Target: UPF0102 protein BKH43_03790, from unclassified Helicobacter

Target sequence: MSFKLGLHFEAVGRAFLEGKGFKIIESNYYTRYGEIDIIAMKDDVLHFIEVKYSKSDPYRKFSKAKMSRVIKSALLYLQDKELDNNFCIDALAIHNEKINLYENLSFGGSYH

Starting binder: ENIRFRFFRAASNNEGSGEATREEEETLRRLLRELEESEDEEAREIARAVVSILRSAGGRFTVRALVRLLKAFLRELREQ

Computed backbone of the complex, before any changes:
Amino acid sequence: MSFKLGLHFEAVGRAFLEGKGFKIIESNYYTRYGEIDIIAMKDDVLHFIEVKYSKSDPYRKFSKAKMSRVIKSALLYLQDKELDNNFCIDALAIHNEKINLYENLSFGGSYH
Amino acid sequence: ENIRFRFFRAASNNEGSGEATREEEETLRRLLRELEESEDEEAREIARAVVSILRSAGGRFTVRALVRLLKAFLRELREQ
Repeated sequence: MSFKLGLHFEAVGRAFLEGKGFKIIESNYYTRYGEIDIIAMKDDVLHFIEVKYSKSDPYRKFSKAKMSRVIKSALLYLQDKELDNNFCIDALAIHNEKINLYENLSFGGSYH
Repeated sequence: ENIRFRFFRAASNNEGSGEATREEEETLRRLLRELEESEDEEAREIARAVVSILRSAGGRFTVRALVRLLKAFLRELREQ
């Protein structure tokens, strides 16, 4: 996937989230553990969102190492900003023209 | 080959600033012990990060969100 194509899907993801009532707080936030693609707020809940584009099954693309880095980055963000919000870690899956937000870490299934 | 999983929504219902139950706190402590005792270095690093957050004087995280997070990570770890 080209760099330009990746930037496009992140912008599509942000527009989708705004259409769902999210307020975008940060984009491409870097920590010593890695990058968080989008940080957004809705209903006083802080969402740490990874944008994924795939022609295959994007729901099954997170490695243990990537999951660990996203978790550590999110916790570090909350600590460094001294935030006490409820939070979750989401995947925003873009597959062709379909966009699905999968909130929180998945539990057991192939999707949802 | 990388192991993959899905995210899901949890603890969004009415628990934003809500009080954790004794059971949920006991669950968190048990999950942290399991991570701390893991042979996997990433699991131990996650445990340290969570402990650091819990000790923060200004930090207030819902125990439910942490329990969800740790359960998901441990499930992924065990499936290897």

Every structure and binding effect described here is predicted by computation, not measured.

## Step 1

What follows from Phe7Leu + Glu45Lys, in the binder's first and third helices?

Result: The variant ranks far worse than the start, which remains the working design. Phe7 has no stable target contact, while Glu45 forms a salt bridge with target Lys72. A lysine there could turn attraction into repulsion, but the variant has no reliable pose and neither substitution is tested alone.

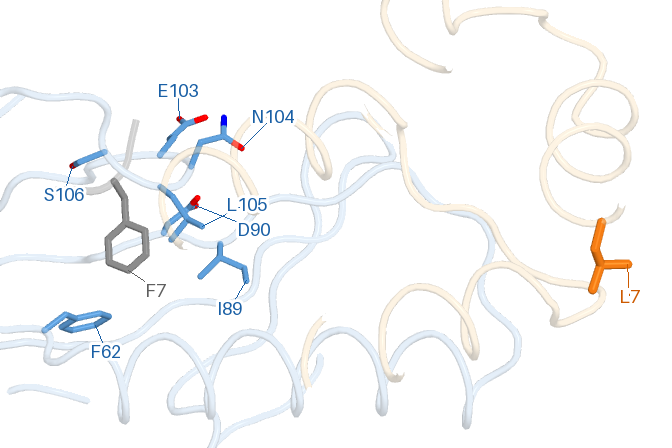
Phe7Leu, overlaid on the earlier pose, with the old side chain gray, the new one orange and target residues, including Ile89 and Leu105, blue. The close-ups each come from a single predicted structure, whose polar contacts are dashed; the description keeps to bonds found in a majority of the models.

## Step 2

How does the binder fare with Phe5Arg + Ile46Ala, in helices 1 and 3?

Result: By the model, it is far less likely to bind, and the pair is dropped. Ile46 rests against target Ser68, Ile71 and Lys72, where alanine probably leaves a gap. Phe5 makes no lasting target contact, though a charge there might disturb the fold. No dependable pose separates these explanations.

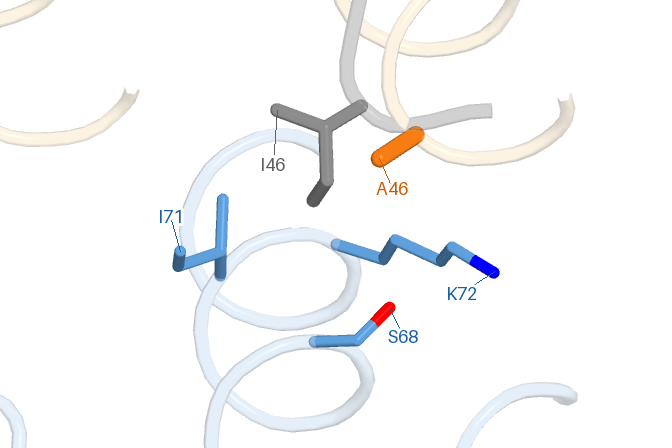
Ile46Ala beside target Ser68, Ile71 and Lys72.

## Step 3

What does Ala72Pro do in binder helix 4?

Result: It ranks worse and is discarded. Alanine sits against target Leu105, whereas proline only grazes Met67, Asn104 and Leu105. The binder shifts, bringing its Leu69 onto target Leu75. Proline lacks the backbone hydrogen bond donor that a helix uses, so distortion is a plausible cause.

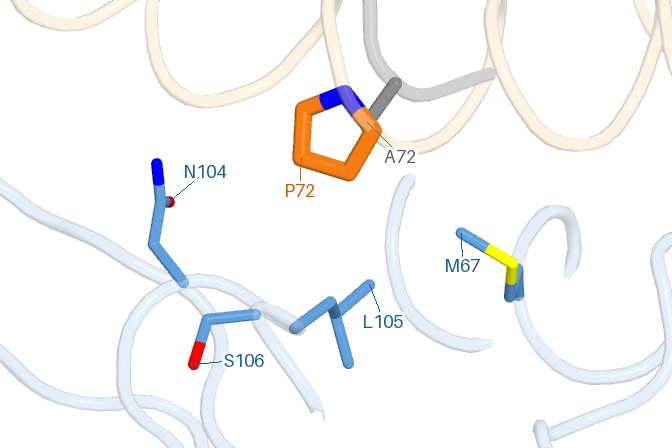
Ala72Pro near target Met67, Asn104 and Leu105.

## Step 4

Where does Glu45Ile + Ala72Gln, spanning binder helices 3 and 4, rank?

Result: Far worse, so the working design stands. The variant cannot be placed with confidence. Isoleucine cannot form the salt bridge to target Lys72, and glutamine puts a longer, polar group where alanine meets target Leu105. Either could contribute.

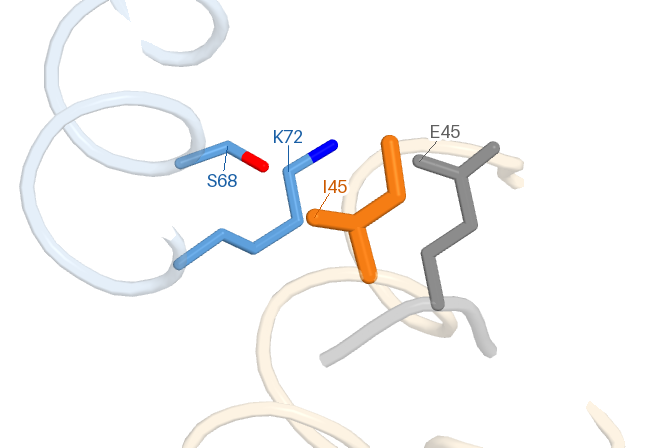
Glu45Ile, overlaid on the earlier pose, with target Ser68 and Lys72.

## Step 5

What happens when Ala72Arg puts a long, charged side chain on binder helix 4?

Result: The ranking is about the same, and alanine stays. In a shifted pose, arginine brushes target Asn104, Leu105, Ser106 and Phe107. This loose reach may just offset the loss of alanine's packing against Leu105.

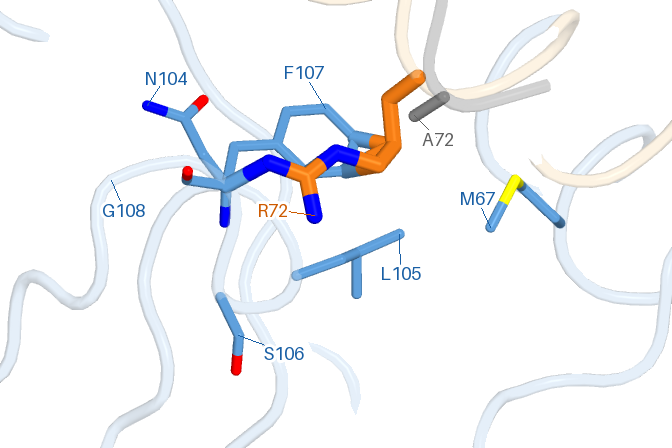
Ala72Arg alongside target Asn104, Leu105, Ser106 and Phe107.

## Step 6

Ala65Ser adds a hydroxyl to binder helix 4. What is the effect?

Result: The variant is more likely to bind, by the model, and becomes the working design. Serine keeps alanine's packing against target Phe87 and adds hydrogen bonds to that residue's backbone and to target Asn86. A small polar group seems to suit this strand, whose backbone offers a partner. As the pose adjusts, binder Thr62 meets target Phe87, while binder Arg60, Phe61 and Phe73 lose their packing against target Asp84, Leu78 and Ser68, respectively.

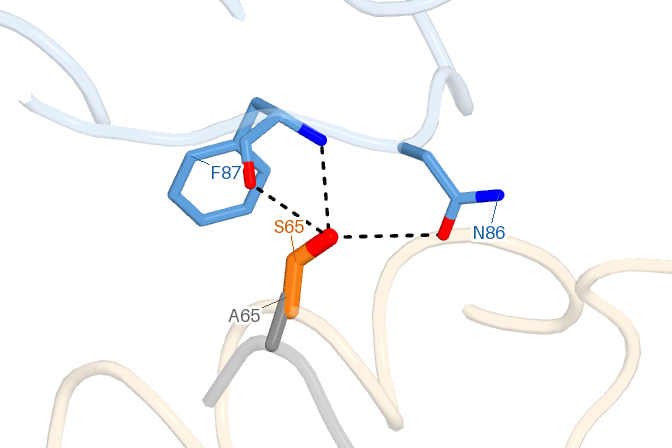
Ala65Ser with target Asn86 and Phe87.

## Step 7

Does Gly59Ser, in the loop between binder helices 3 and 4, alter the ranking?

Result: Hardly, and glycine is retained. Glycine has no consistent target partner, and serine only skims target Asp84. The pose moves, and binder Ser56 replaces Ser52 in hydrogen bonding to target Gln79, while binder Phe61 and Thr62 lose some packing. These exchanges appear to balance.

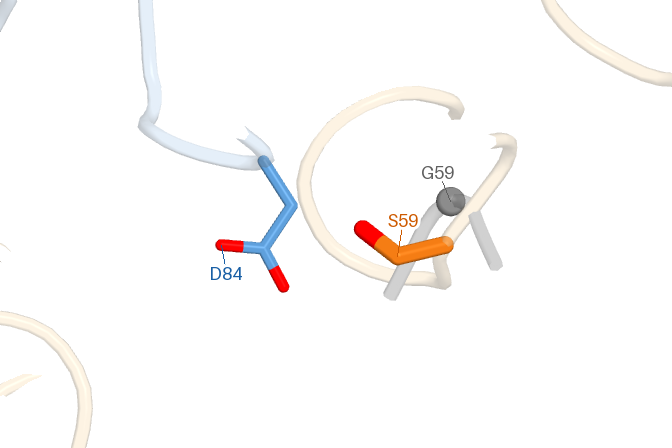
Gly59Ser next to target Asp84.

## Step 8

What comes of Glu45Trp + Leu66Val, in binder helices 3 and 4?

Result: The pair ranks far worse and is set aside. No trustworthy pose emerges. Tryptophan removes the charge that pairs with target Lys72, and the shorter valine may fail to reach target Phe87 as leucine does. Replacing Glu45 again accompanies a large drop, but always alongside another substitution.

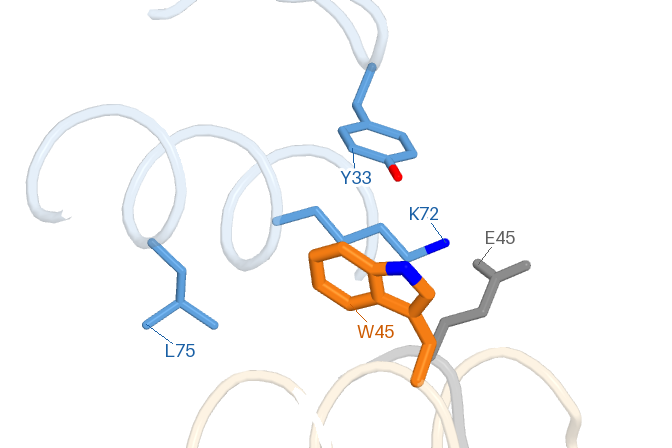
Glu45Trp among target Tyr33, Lys72 and Leu75.

## Step 9

How does Ser65Met + Glu76Asp, both in binder helix 4, compare with the working design?

Result: The model makes binding far less likely, so neither is kept. Methionine lacks the hydroxyl that bonds to target Asn86 and the Phe87 backbone. Aspartate shortens a side chain that pairs with target Lys61 and lies against Met67. With the pose uncertain, both losses are only possible causes.

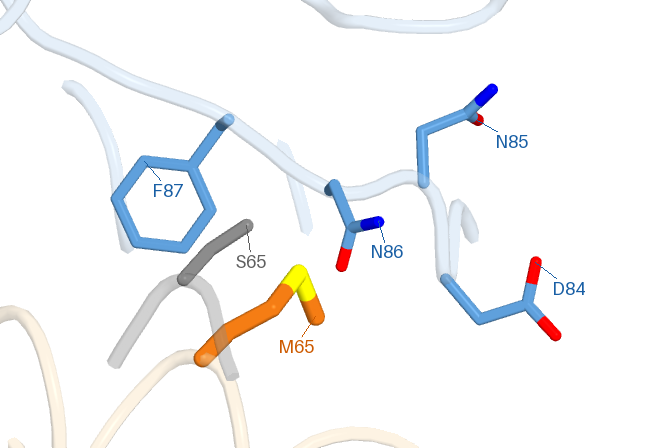
Ser65Met facing target Asp84, Asn85, Asn86 and Phe87.

## Step 10

What does Arg64Tyr, trading charge for an aromatic ring in binder helix 4, bring?

Result: The rank is essentially level, and arginine remains. Either side chain makes only glancing contact with target Asn86, suggesting a peripheral position. The pose shifts, with apparently offsetting changes: target Leu78, for example, gains binder Phe61 as a neighbor but loses Ile53.

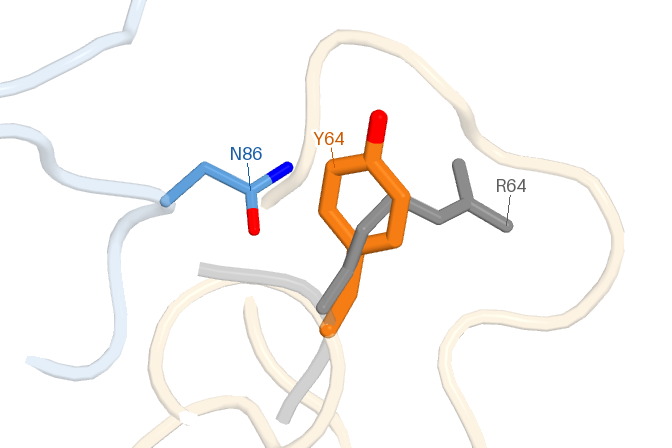
Arg64Tyr near target Asn86.

## Step 11

How does the design respond to Val50Glu in binder helix 3?

Result: It ranks far worse, and valine stays. Valine only lightly touches target Leu75, and the variant has no credible pose, so contacts alone do not explain the size of the drop. A charge in nonpolar surroundings may upset the interface or the binder's own core.

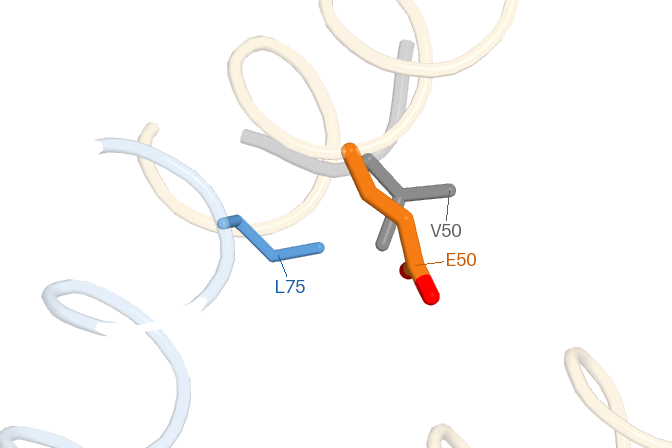
Val50Glu beside target Leu75.

## Step 12

What does Ala72Arg do now that binder helix 4 carries Ser65?

Result: It ranks better and joins the working design. Arginine preserves alanine's packing against target Leu105 and adds a hydrogen bond to its backbone. In the shifted pose, binder Ala49 meets target Leu75, and binder Phe61 gains contact with target Asn85 and a backbone hydrogen bond with Asn86. Losses include binder Ser65's bond to target Asn86 and binder Glu79's salt bridge to target Lys61. The same substitution is neutral in step 5, so Ser65 may position the helix for arginine to engage.

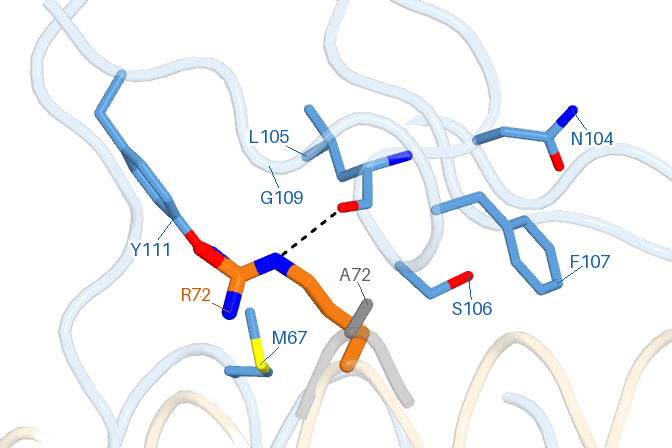
Ala72Arg with target Asn104, Leu105, Ser106 and Phe107.

## Step 13

Glu42Leu + Ser52Leu makes binder helix 3 more hydrophobic. How does it do?

Result: Binding is far less likely, by the model, and the pair is rejected. Glu42 touches target Ser68 and forms a salt bridge with Lys72, while Ser52 hydrogen bonds to target Gln79. Leucine can supply neither polar interaction, a likely cost, though the variant's placement is unresolved and the substitutions cannot be weighed separately.

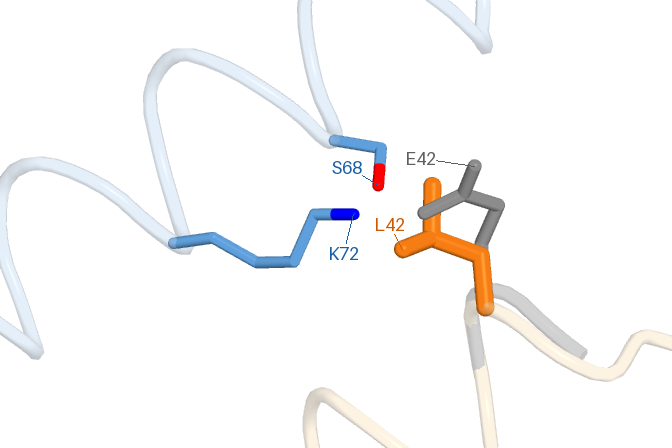
Glu42Leu, overlaid on the earlier pose, with target Ser68 and Lys72.

## Step 14

What is the outcome of Thr62Ile, at the start of binder helix 4?

Result: The ranking barely moves, so threonine is kept. Both residues bond to target Asp84 through their backbone, which may explain the tolerance. Packing against Asp84 persists, while contact with target Asn85 gives way to Phe87. In the adjusted pose, binder Ser65 regains target Asn86, but binder Ala49 leaves target Leu75.

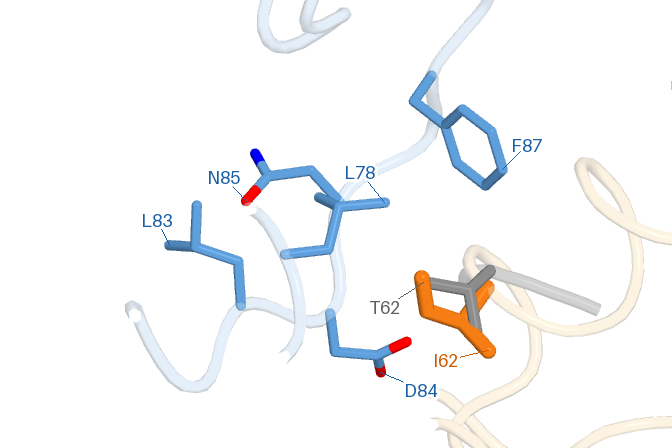
Thr62Ile near target Asp84, Asn85 and Phe87.

## Step 15

How does Arg9Met + Leu69Tyr, in binder helices 1 and 4, turn out?

Result: It ranks far worse and goes no further. Arg9 has no regular target contact, but Leu69 nestles among target Ile71, Phe87 and Ile89. Tyrosine may be too bulky and polar for that hydrophobic patch. Without a reliable pose or a separate test, this remains an inference.

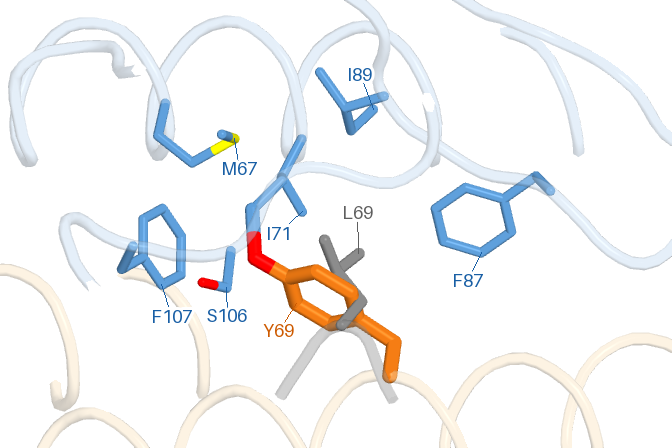
Leu69Tyr amid target Met67, Ile71, Phe87 and Ile89.

## Step 16

What happens with Glu39Asp + Ala49Leu, in a binder loop and the following helix 3?

Result: The model rates this variant more likely to bind, and both substitutions carry forward. Position 39 has no persistent target contact before or after. At position 49, alanine reaches only target Leu75, whereas leucine also lies against Tyr33 and Lys72. Fuller nonpolar packing is a plausible explanation, although Ala49Leu is not tested alone.

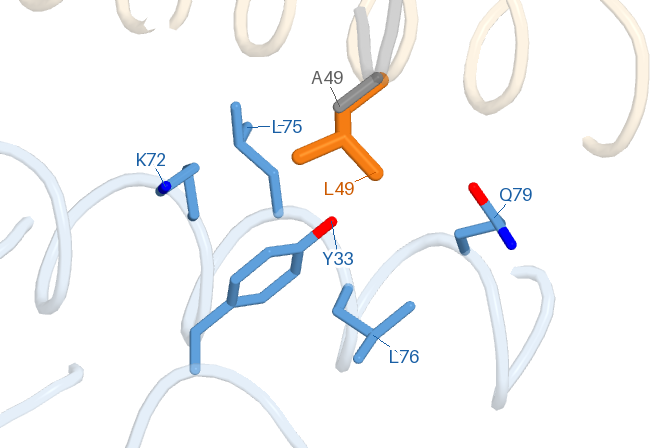
Ala49Leu with target Tyr33, Lys72 and Leu75.

## Step 17

Does Asp40Glu, in the loop before binder helix 3, make a difference?

Result: The two designs rank about equally, and aspartate stays. Either acid forms a salt bridge with target Lys64, whose flexible side chain probably accommodates the extra length.

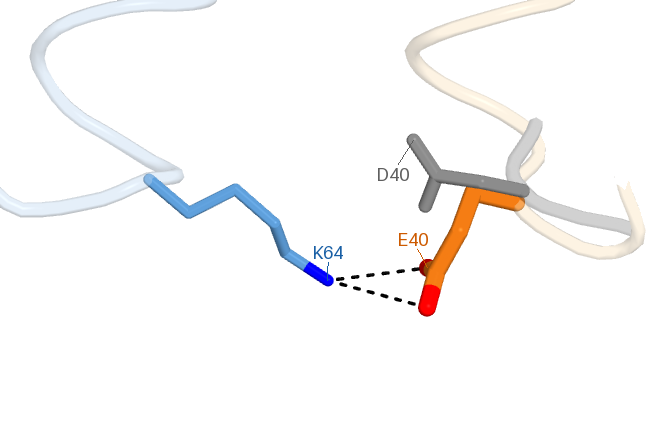
Asp40Glu opposite target Lys64.

## Step 18

What follows from Ala57Ser + Phe61Arg, at the end of binder helix 3 and in the next loop?

Result: Predicted binding is about as likely as before, and neither is adopted. Alanine rests against target Glu82 and Leu83, while serine merely brushes Leu83 and Asp84. Arginine keeps phenylalanine's packing against target Asp84 and Asn85 and adds a salt bridge to target Asp44. However, binder positions 61 and 62 lose their backbone hydrogen bonds to Asp84, perhaps cancelling that gain.

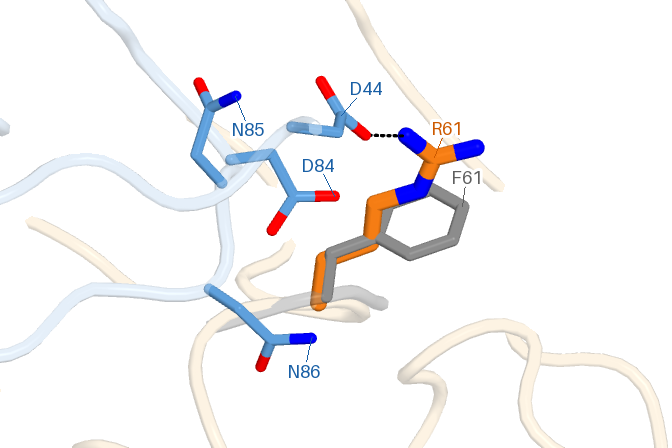
Phe61Arg near target Asp44, Asp84 and Asn85.

## Step 19

What is the effect of Ser52Ala, which removes a hydroxyl from binder helix 3?

Result: The rank is much the same, and serine remains. Alanine still touches target Gln79 but cannot hydrogen bond to it, while binder Arg68 gains a hydrogen bond to target Asn104. Serine's bond appears either dispensable or compensated.

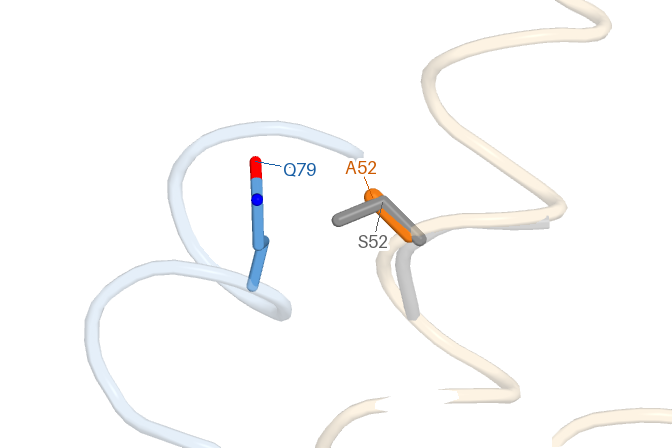
Ser52Ala beside target Gln79.

## What the predictions favor

The best design carries Glu39Asp + Ala49Leu + Ala65Ser + Ala72Arg. It ranks far better than the start, and its interface is predicted with confidence.

Final binder: ENIRFRFFRAASNNEGSGEATREEEETLRRLLRELEESDDEEAREIARLVVSILRSAGGRFTVRSLVRLLKRFLRELREQ

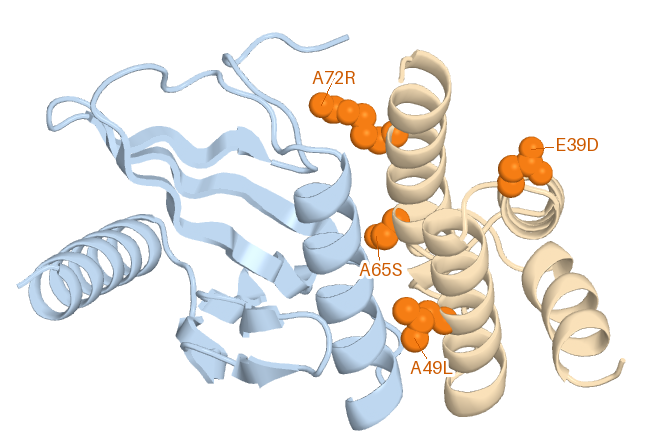
The final complex, with the target pale blue, the binder pale orange and side chains that differ from the start as orange spheres.

The predictions favor a nonpolar center: binder Ile46, Leu49, Val50 and Ile53 along the target helix bearing Ile71 and Leu75, and binder Leu66, Leu69 and Phe73 across target Met67, Ile71, Phe87 and Ile89. Around it, they favor side chains that hydrogen bond to the target's backbone: a small serine at binder position 65 for Phe87 and, with that serine present, arginine at 72 for Leu105. Acids complement the target's lysines, with binder Asp40 facing Lys64, Glu42 and Glu45 facing Lys72, and Glu76 facing Lys61.

Binder positions 40, 52, 57, 59, 61, 62 and 64 tolerate the substitutions tried, without clear gain. The predictions argue directly against glutamate at 50 and proline at 72. On the less certain evidence of paired substitutions, they also disfavor removing the acids at 42 and 45, shortening the side chains at 46, 66 and 76, and adding bulk at 65 or 69.